The target was an E2F/DP family winged-helix DNA-binding domain-containing protein.

Target sequence: HKIRSGVSGKLLPSETSLRSRCDTSLGLLTQKFADMLRHSPDGVLDLNVVCQKLGAPKRRVYDITNVLEGIKLIRKKSKSHIQWL

Starting nanobody, numbered sequentially along its chain: QVQLVESGGGVVQAGGSLRLSCAASGSHFYIIATAWYRQAPGNVRRLVAAILNEVGRKNYEDSVRGRFTISRDNAENTVSLQMNSLKPEDTAIYYCNVMAEGERDFRLFLSWGQGTQVTVSS

All structures and binding outcomes here were computed predictions, not measurements.

## Mutant 1: Tyr30 and Ala33

Putting phenylalanine in place of Tyr30 and glycine in place of Ala33, both in the binder's CDR1, was predicted to hurt binding relative to the starting design, the first reference. Tyr30 had no stable contact, and phenylalanine only grazed the target's Arg21. Ala33 had rested on the target's Ile71, which glycine hardly reached. The binder shifted, and its Leu47 also left Ile71. Losing alanine's methyl group may have loosened the fit, but the edits were not separated.

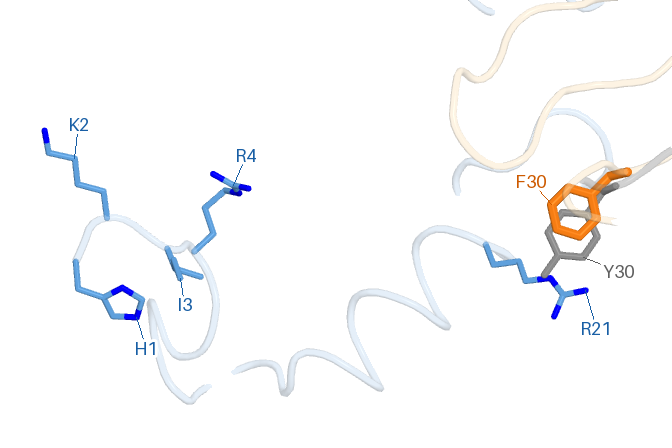
Phenylalanine (orange) in place of Tyr30 (gray), with the target's His1 to Arg4 and Arg21 in blue. Throughout, dashed lines are the polar contacts of just the one model drawn; the text follows the consensus of the predictions, so the two can differ.

## Mutant 2: Arg57

Next came glutamate in place of Arg57 in CDR2, which left predicted binding about the same. Both side chains lay against the target's Leu73 and Trp84. Glutamate added a salt bridge to the target's Arg38, but exposed ion pairs often gain little over contact with water.

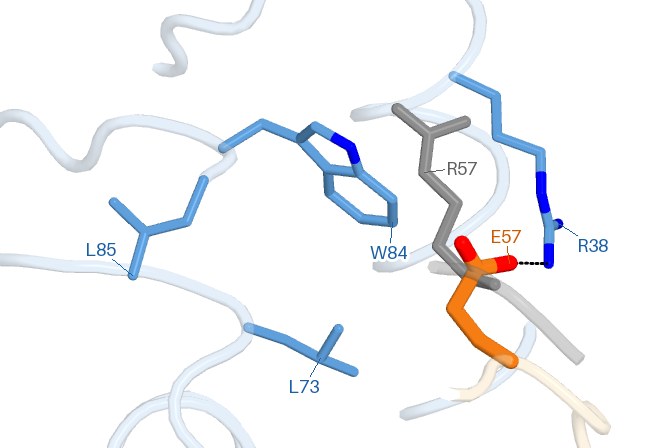
Glutamate in place of Arg57, with the target's Arg38, Leu73, Trp84 and Leu85.

## Mutant 3: Tyr30 and Asp105

With serine in place of Tyr30 and threonine in place of Asp105 in CDR3, the model looked like an improvement. Neither position held a steady contact before or after, so the contacts did not explain the gain, and neither edit could be credited alone. This mutant became the reference.

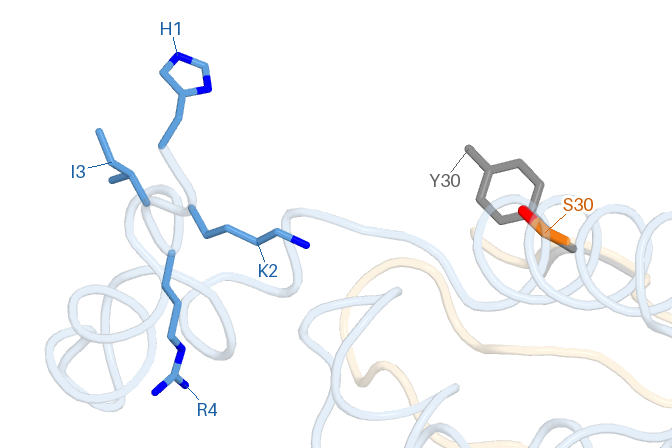
Serine in place of Tyr30, with the target's His1 to Arg4.

## Mutant 4: Glu54

With valine in place of Glu54 in CDR2, predicted binding was better than the reference's. Glutamate had leaned on the target's Gln31, while valine covered Gly27, Thr30 and Gln31. Glycine leaves a shallow spot on a helix, and a short, branched, nonpolar side chain probably fitted it well. The edit was carried into the new reference.

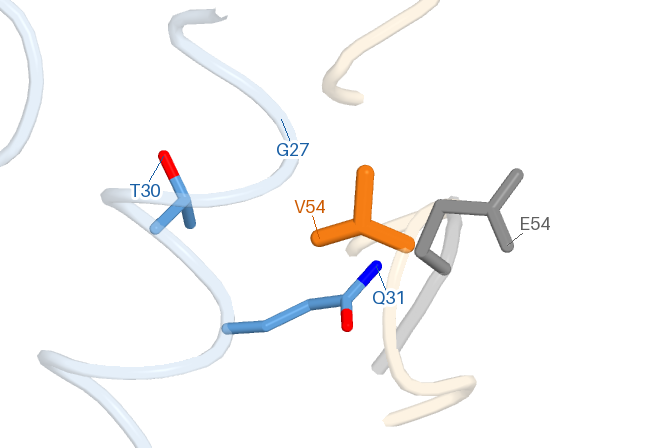
Valine in place of Glu54, with the target's Gly27, Thr30 and Gln31.

## Mutant 5: Ile32

The mutant with glutamate in place of Ile32 in CDR1 was expected to bind far less tightly than the reference. Isoleucine had sat against the target's Leu26 and Val67. Glutamate kept Leu26, lost Val67 and hydrogen-bonded to the backbone of Gly27. That bond probably could not repay the cost of pulling a charge out of water onto a greasy surface.

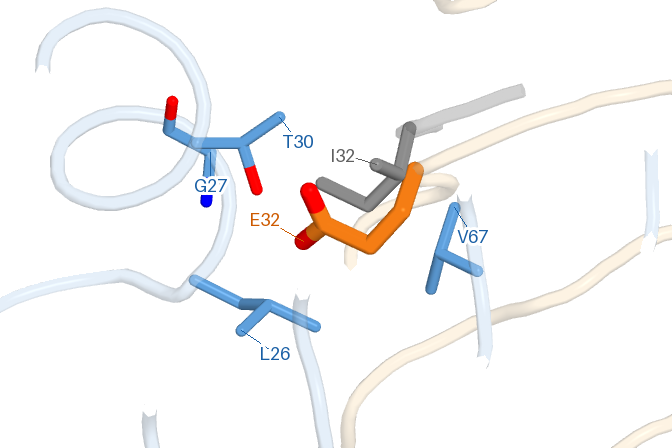
Glutamate in place of Ile32, with the target's Leu26, Gly27, Thr30 and Val67.

## Mutant 6: Val54

Leucine in place of Val54 made a worse predicted binder than the reference. Of the target's Gly27, Thr30 and Gln31, leucine kept only Gly27, and the binder's Met99 came away from Ile71. Both side chains are nonpolar, so leucine's greater length and different branching were the likely trouble.

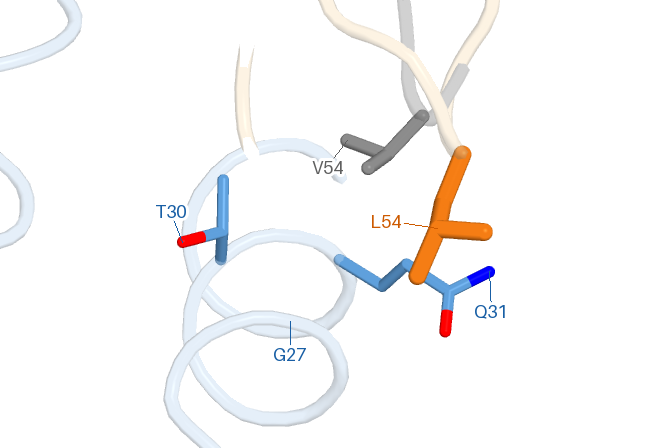
Leucine in place of Val54, with the target's Gly27, Thr30 and Gln31.

## Mutant 7: Ile32 and Leu52

Putting tyrosine in place of Ile32 and glycine in place of Leu52 in CDR2 hurt predicted binding badly. The mutant could not be placed on the target with confidence, so its contacts were unknown. In the reference, Ile32 met the target's Leu26 and Val67, while Leu52 nestled among Thr30, Leu68, Ile71 and Leu73. Tyrosine may have crowded its site, glycine may have left a hollow, or both.

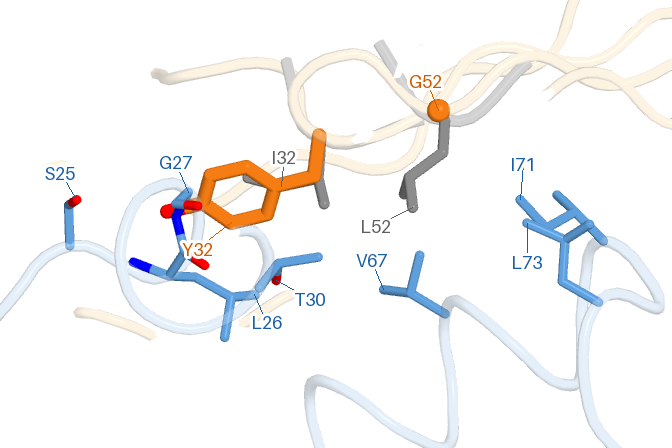
Tyrosine in place of Ile32 and glycine in place of Leu52, laid onto the reference pose, with target residues including Leu26, Val67, Ile71 and Leu73.

## Mutant 8: Phe106

Then came glycine in place of Phe106 in CDR3, which had little effect on predicted binding. The ring had only skimmed the target's Cys22, Asp23, Ser25 and Arg60, so there was probably little to lose. Glycine made a backbone hydrogen bond to Arg60, which needs no side chain on the binder.

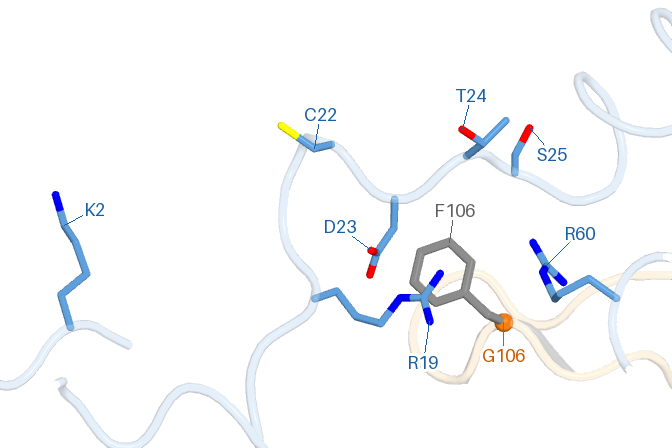
Glycine in place of Phe106, with target residues including Cys22 to Ser25 and Arg60.

## Mutant 9: Phe106

With leucine in place of Phe106, the prediction looked like a wash. Leucine traded the ring's faint contacts for equally light ones with the target's Arg59 and Arg60. This polar edge apparently offered no pocket for a nonpolar side chain.

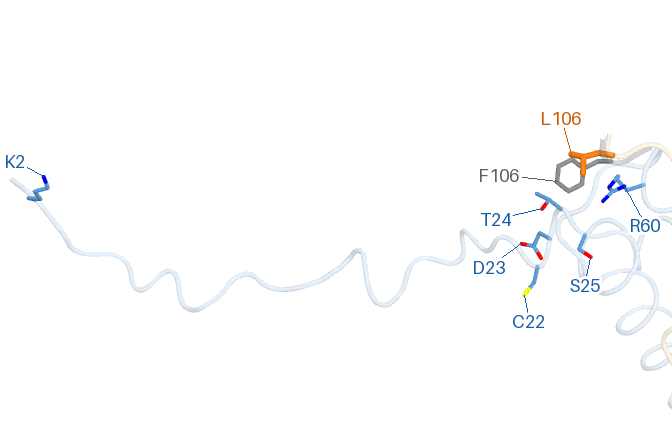
Leucine in place of Phe106, with the target's Lys2, Cys22 to Ser25 and Arg60.

## Mutant 10: Ile51

With glutamate in place of Ile51 in CDR2, computed binding was on par with the reference's. Both residues made only marginal contact with the target's Ile71. Elsewhere, the binder's Tyr37 gained a hydrogen bond to the target's Gly70 backbone, and Ala33 lost Ile71. The charge was probably tolerated because it lay mostly outside the interface.

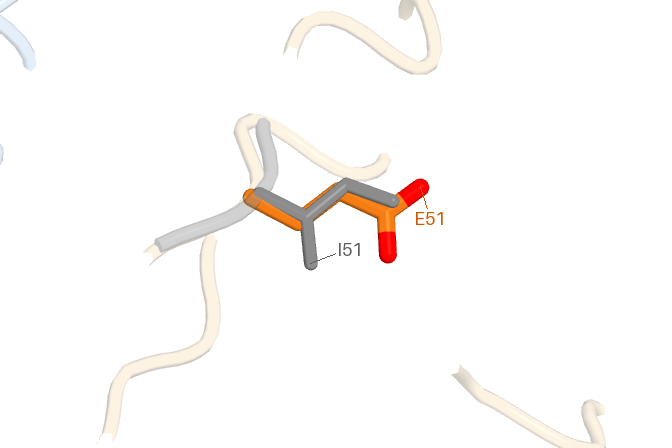
Glutamate in place of Ile51, with no target residue close enough to draw.

## Mutant 11: Ala33

The mutant with valine in place of Ala33 was expected to bind much more weakly than the reference. Valine kept alanine's contact with the target's Ile71 and added Val67, but its neighbours paid: the binder's Ile32 lost Val67, and Leu52 and Met99 lost Ile71. The extra bulk seemed to prop open a closely fitted patch.

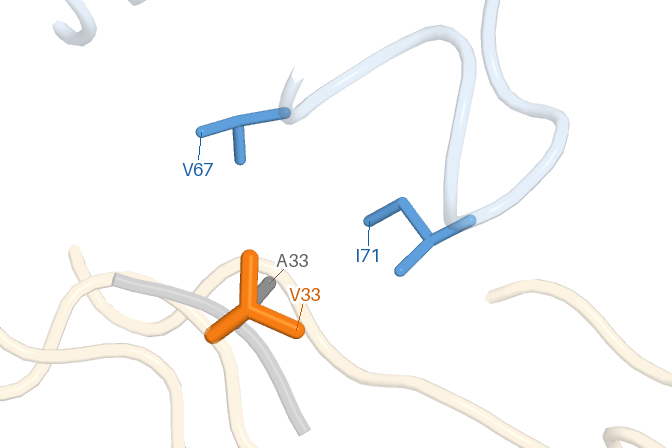
Valine in place of Ala33, with the target's Val67 and Ile71.

## Mutant 12: Val54

Phenylalanine in place of Val54 made a far worse predicted binder than the reference. The ring touched the target's Gly27 and Gln31 but, like leucine, lost Thr30. Together, these mutants suggested a site too confined for large side chains.

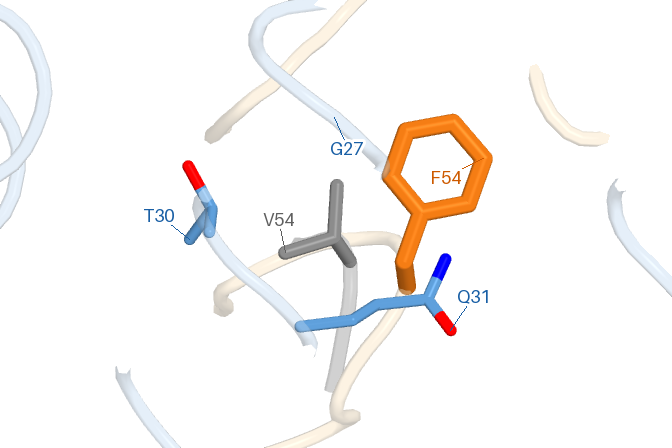
Phenylalanine in place of Val54, with the target's Gly27, Thr30 and Gln31.

## Mutant 13: Met99

Putting tyrosine in place of Met99 in CDR3 was predicted to help binding. Both residues lay on the target's Val67 and Ile71, but a broad, rigid ring may have covered them better than flexible methionine. The binder's Ile32 also reached the target's Thr30, Leu108 met Asp63, and Tyr37 hydrogen-bonded to the Gly70 backbone, though each of these had also appeared in mutants that brought no gain. This mutant became the reference.

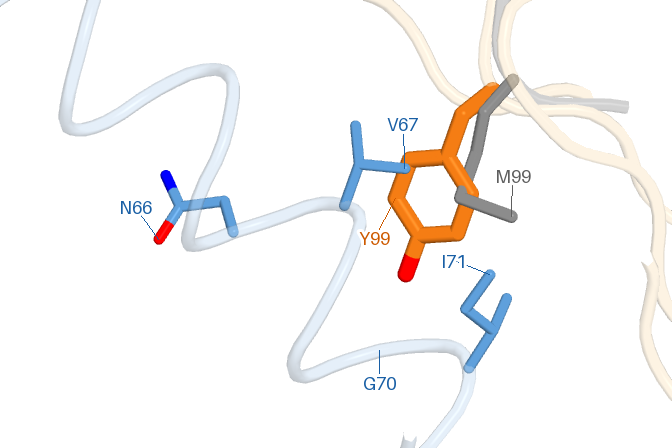
Tyrosine in place of Met99, with the target's Asn66, Val67, Gly70 and Ile71.

## Mutant 14: Phe106

Next was tyrosine in place of Phe106, which left predicted binding essentially unchanged. In this reference, phenylalanine brushed the target's Thr24, Arg59 and Arg60. Tyrosine made a backbone hydrogen bond to Arg59, which, like glycine's earlier bond, seemed to add little.

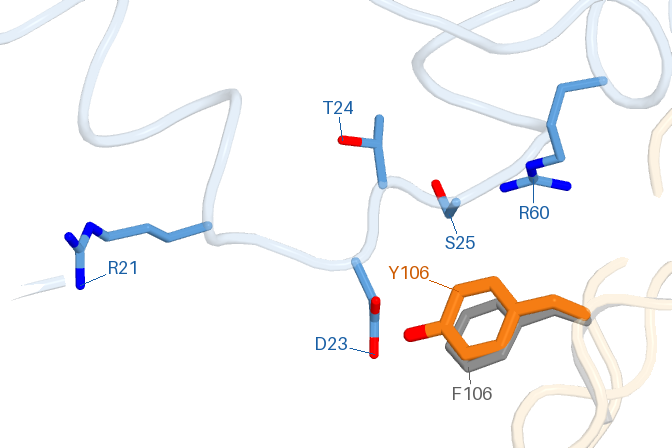
Tyrosine in place of Phe106, with the target's Arg21, Asp23 to Ser25 and Arg60.

## Mutant 15: Arg57

With leucine in place of Arg57, the modelled result looked much like the reference. Leucine gave up arginine's packing against the target's Leu73 and Trp84, keeping only a glancing touch on Leu73. With positive, negative and nonpolar residues all faring alike, this position probably contributed little.

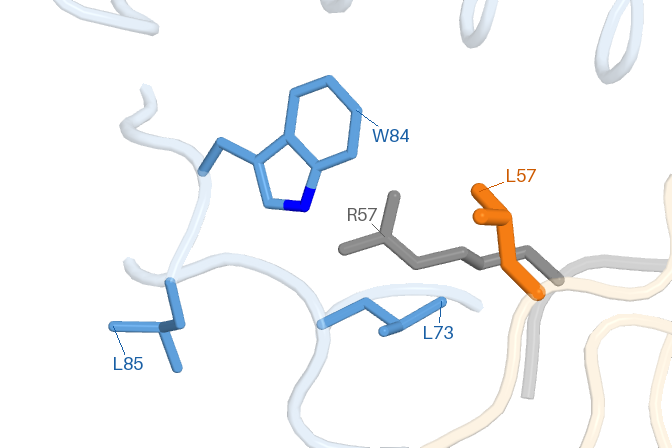
Leucine in place of Arg57, with the target's Leu73, Trp84 and Leu85.

## Mutant 16: Phe106

With leucine in place of Phe106, now alongside Tyr99, predicted binding was level with the reference's. Of the ring's light contacts, only the target's Arg60 remained, again suggesting that they mattered little.

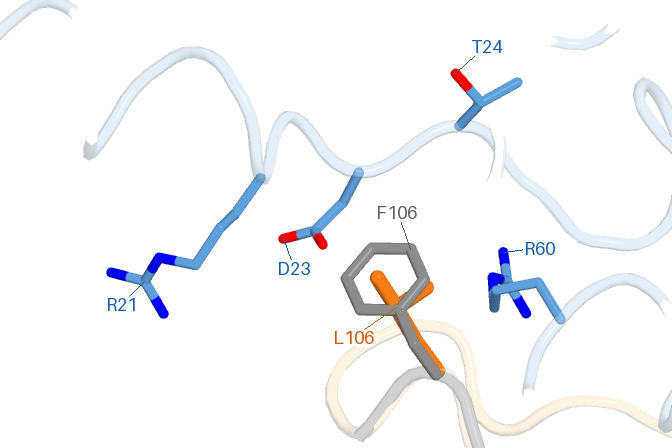
Leucine in place of Phe106, with the target's Arg21, Asp23, Thr24 and Arg60.

## Mutant 17: Ile32 and Phe106

The mutant with leucine in place of Ile32 and glycine in place of Phe106 was expected to bind about as well as the reference. Leucine kept the target's Leu26 but lost Thr30 and Val67. Glycine again hydrogen-bonded to Arg60 through its backbone, and the binder's Tyr99 reached Gly70. The edits could have offset each other, but the result hinted that glutamate's problem at position 32 had been its charge more than the loss of Val67.

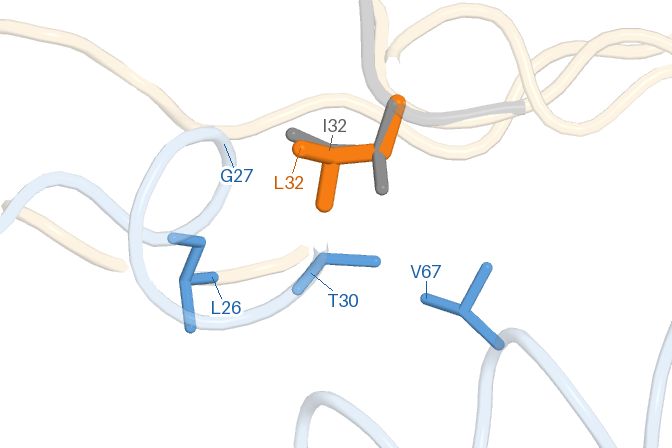
Leucine in place of Ile32, with the target's Leu26, Gly27, Thr30 and Val67.

## Mutant 18: Phe106

Histidine in place of Phe106 made about as good a predicted binder as the reference. The more polar ring skimmed the same target residues, plus Asp63, without settling firmly against any.

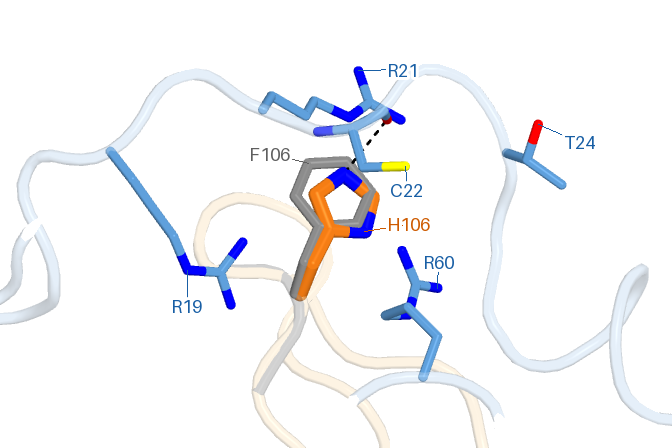
Histidine in place of Phe106, with the old binder laid onto the new pose, beside the target's Arg19, Arg21, Cys22, Thr24 and Arg60.

## Mutant 19: Glu101 and Leu108

Putting serine in place of Glu101 and lysine in place of Leu108, both in CDR3, was predicted to hurt binding severely. Glu101 had formed a salt bridge with the target's Arg60, packed against Leu26 and hydrogen-bonded to its backbone. Serine only grazed Leu26 and Gly27. Leu108 had covered the target's Leu26, Asp63 and Val67, whereas lysine offered just a salt bridge to Asp63. The binder shifted, and its Ala33 and Leu52 left Ile71. Either edit could have been responsible.

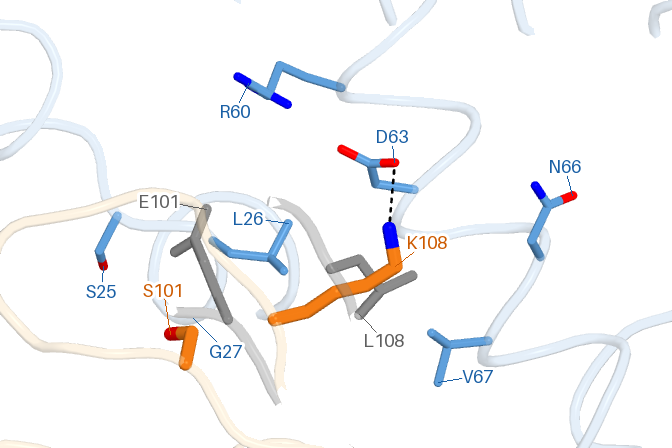
Serine in place of Glu101 and lysine in place of Leu108, with target residues including Leu26, Arg60, Asp63 and Val67.

## The final design

Mutant 13 was the best overall, carrying Ser30, Val54, Tyr99 and Thr105. It had a confidently modelled interface and was predicted to bind far better than the starting nanobody.

Final sequence: QVQLVESGGGVVQAGGSLRLSCAASGSHFSIIATAWYRQAPGNVRRLVAAILNVVGRKNYEDSVRGRFTISRDNAENTVSLQMNSLKPEDTAIYYCNVYAEGERTFRLFLSWGQGTQVTVSS

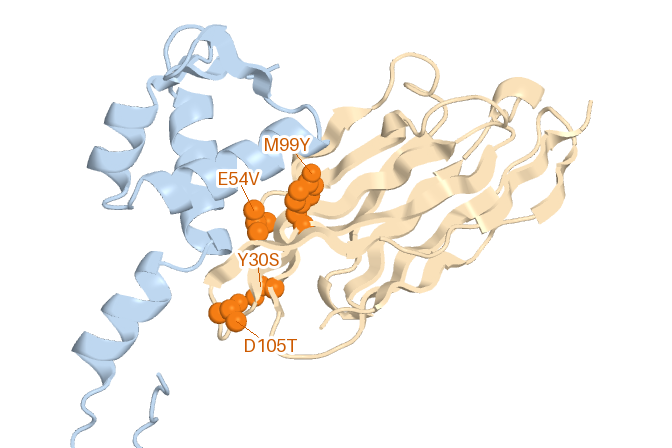
The final complex, with the target in pale blue, the binder in pale orange and the changed side chains as orange spheres.

## What the predictions favor

The predictions favored a close nonpolar fit over the target's Leu26, Thr30, Val67 and Ile71. On the binder, that meant isoleucine or perhaps leucine at 32, little alanine at 33, compact valine at 54 and tyrosine at 99. Leu52, Glu101 and Leu108 also looked worth keeping, though they were only changed in paired edits. The binder's Tyr37 and Asn59, hydrogen-bonded to the target's backbone from Gly70 to Lys72, were never varied.

Binder positions 51, 57 and 106 tolerated quite different side chains. The things to avoid, by these predictions, were a negative charge at 32, extra bulk at 33 or 54, and giving up the Glu101 and Leu108 pair. A new salt bridge or hydrogen bond was not enough by itself to improve predicted binding.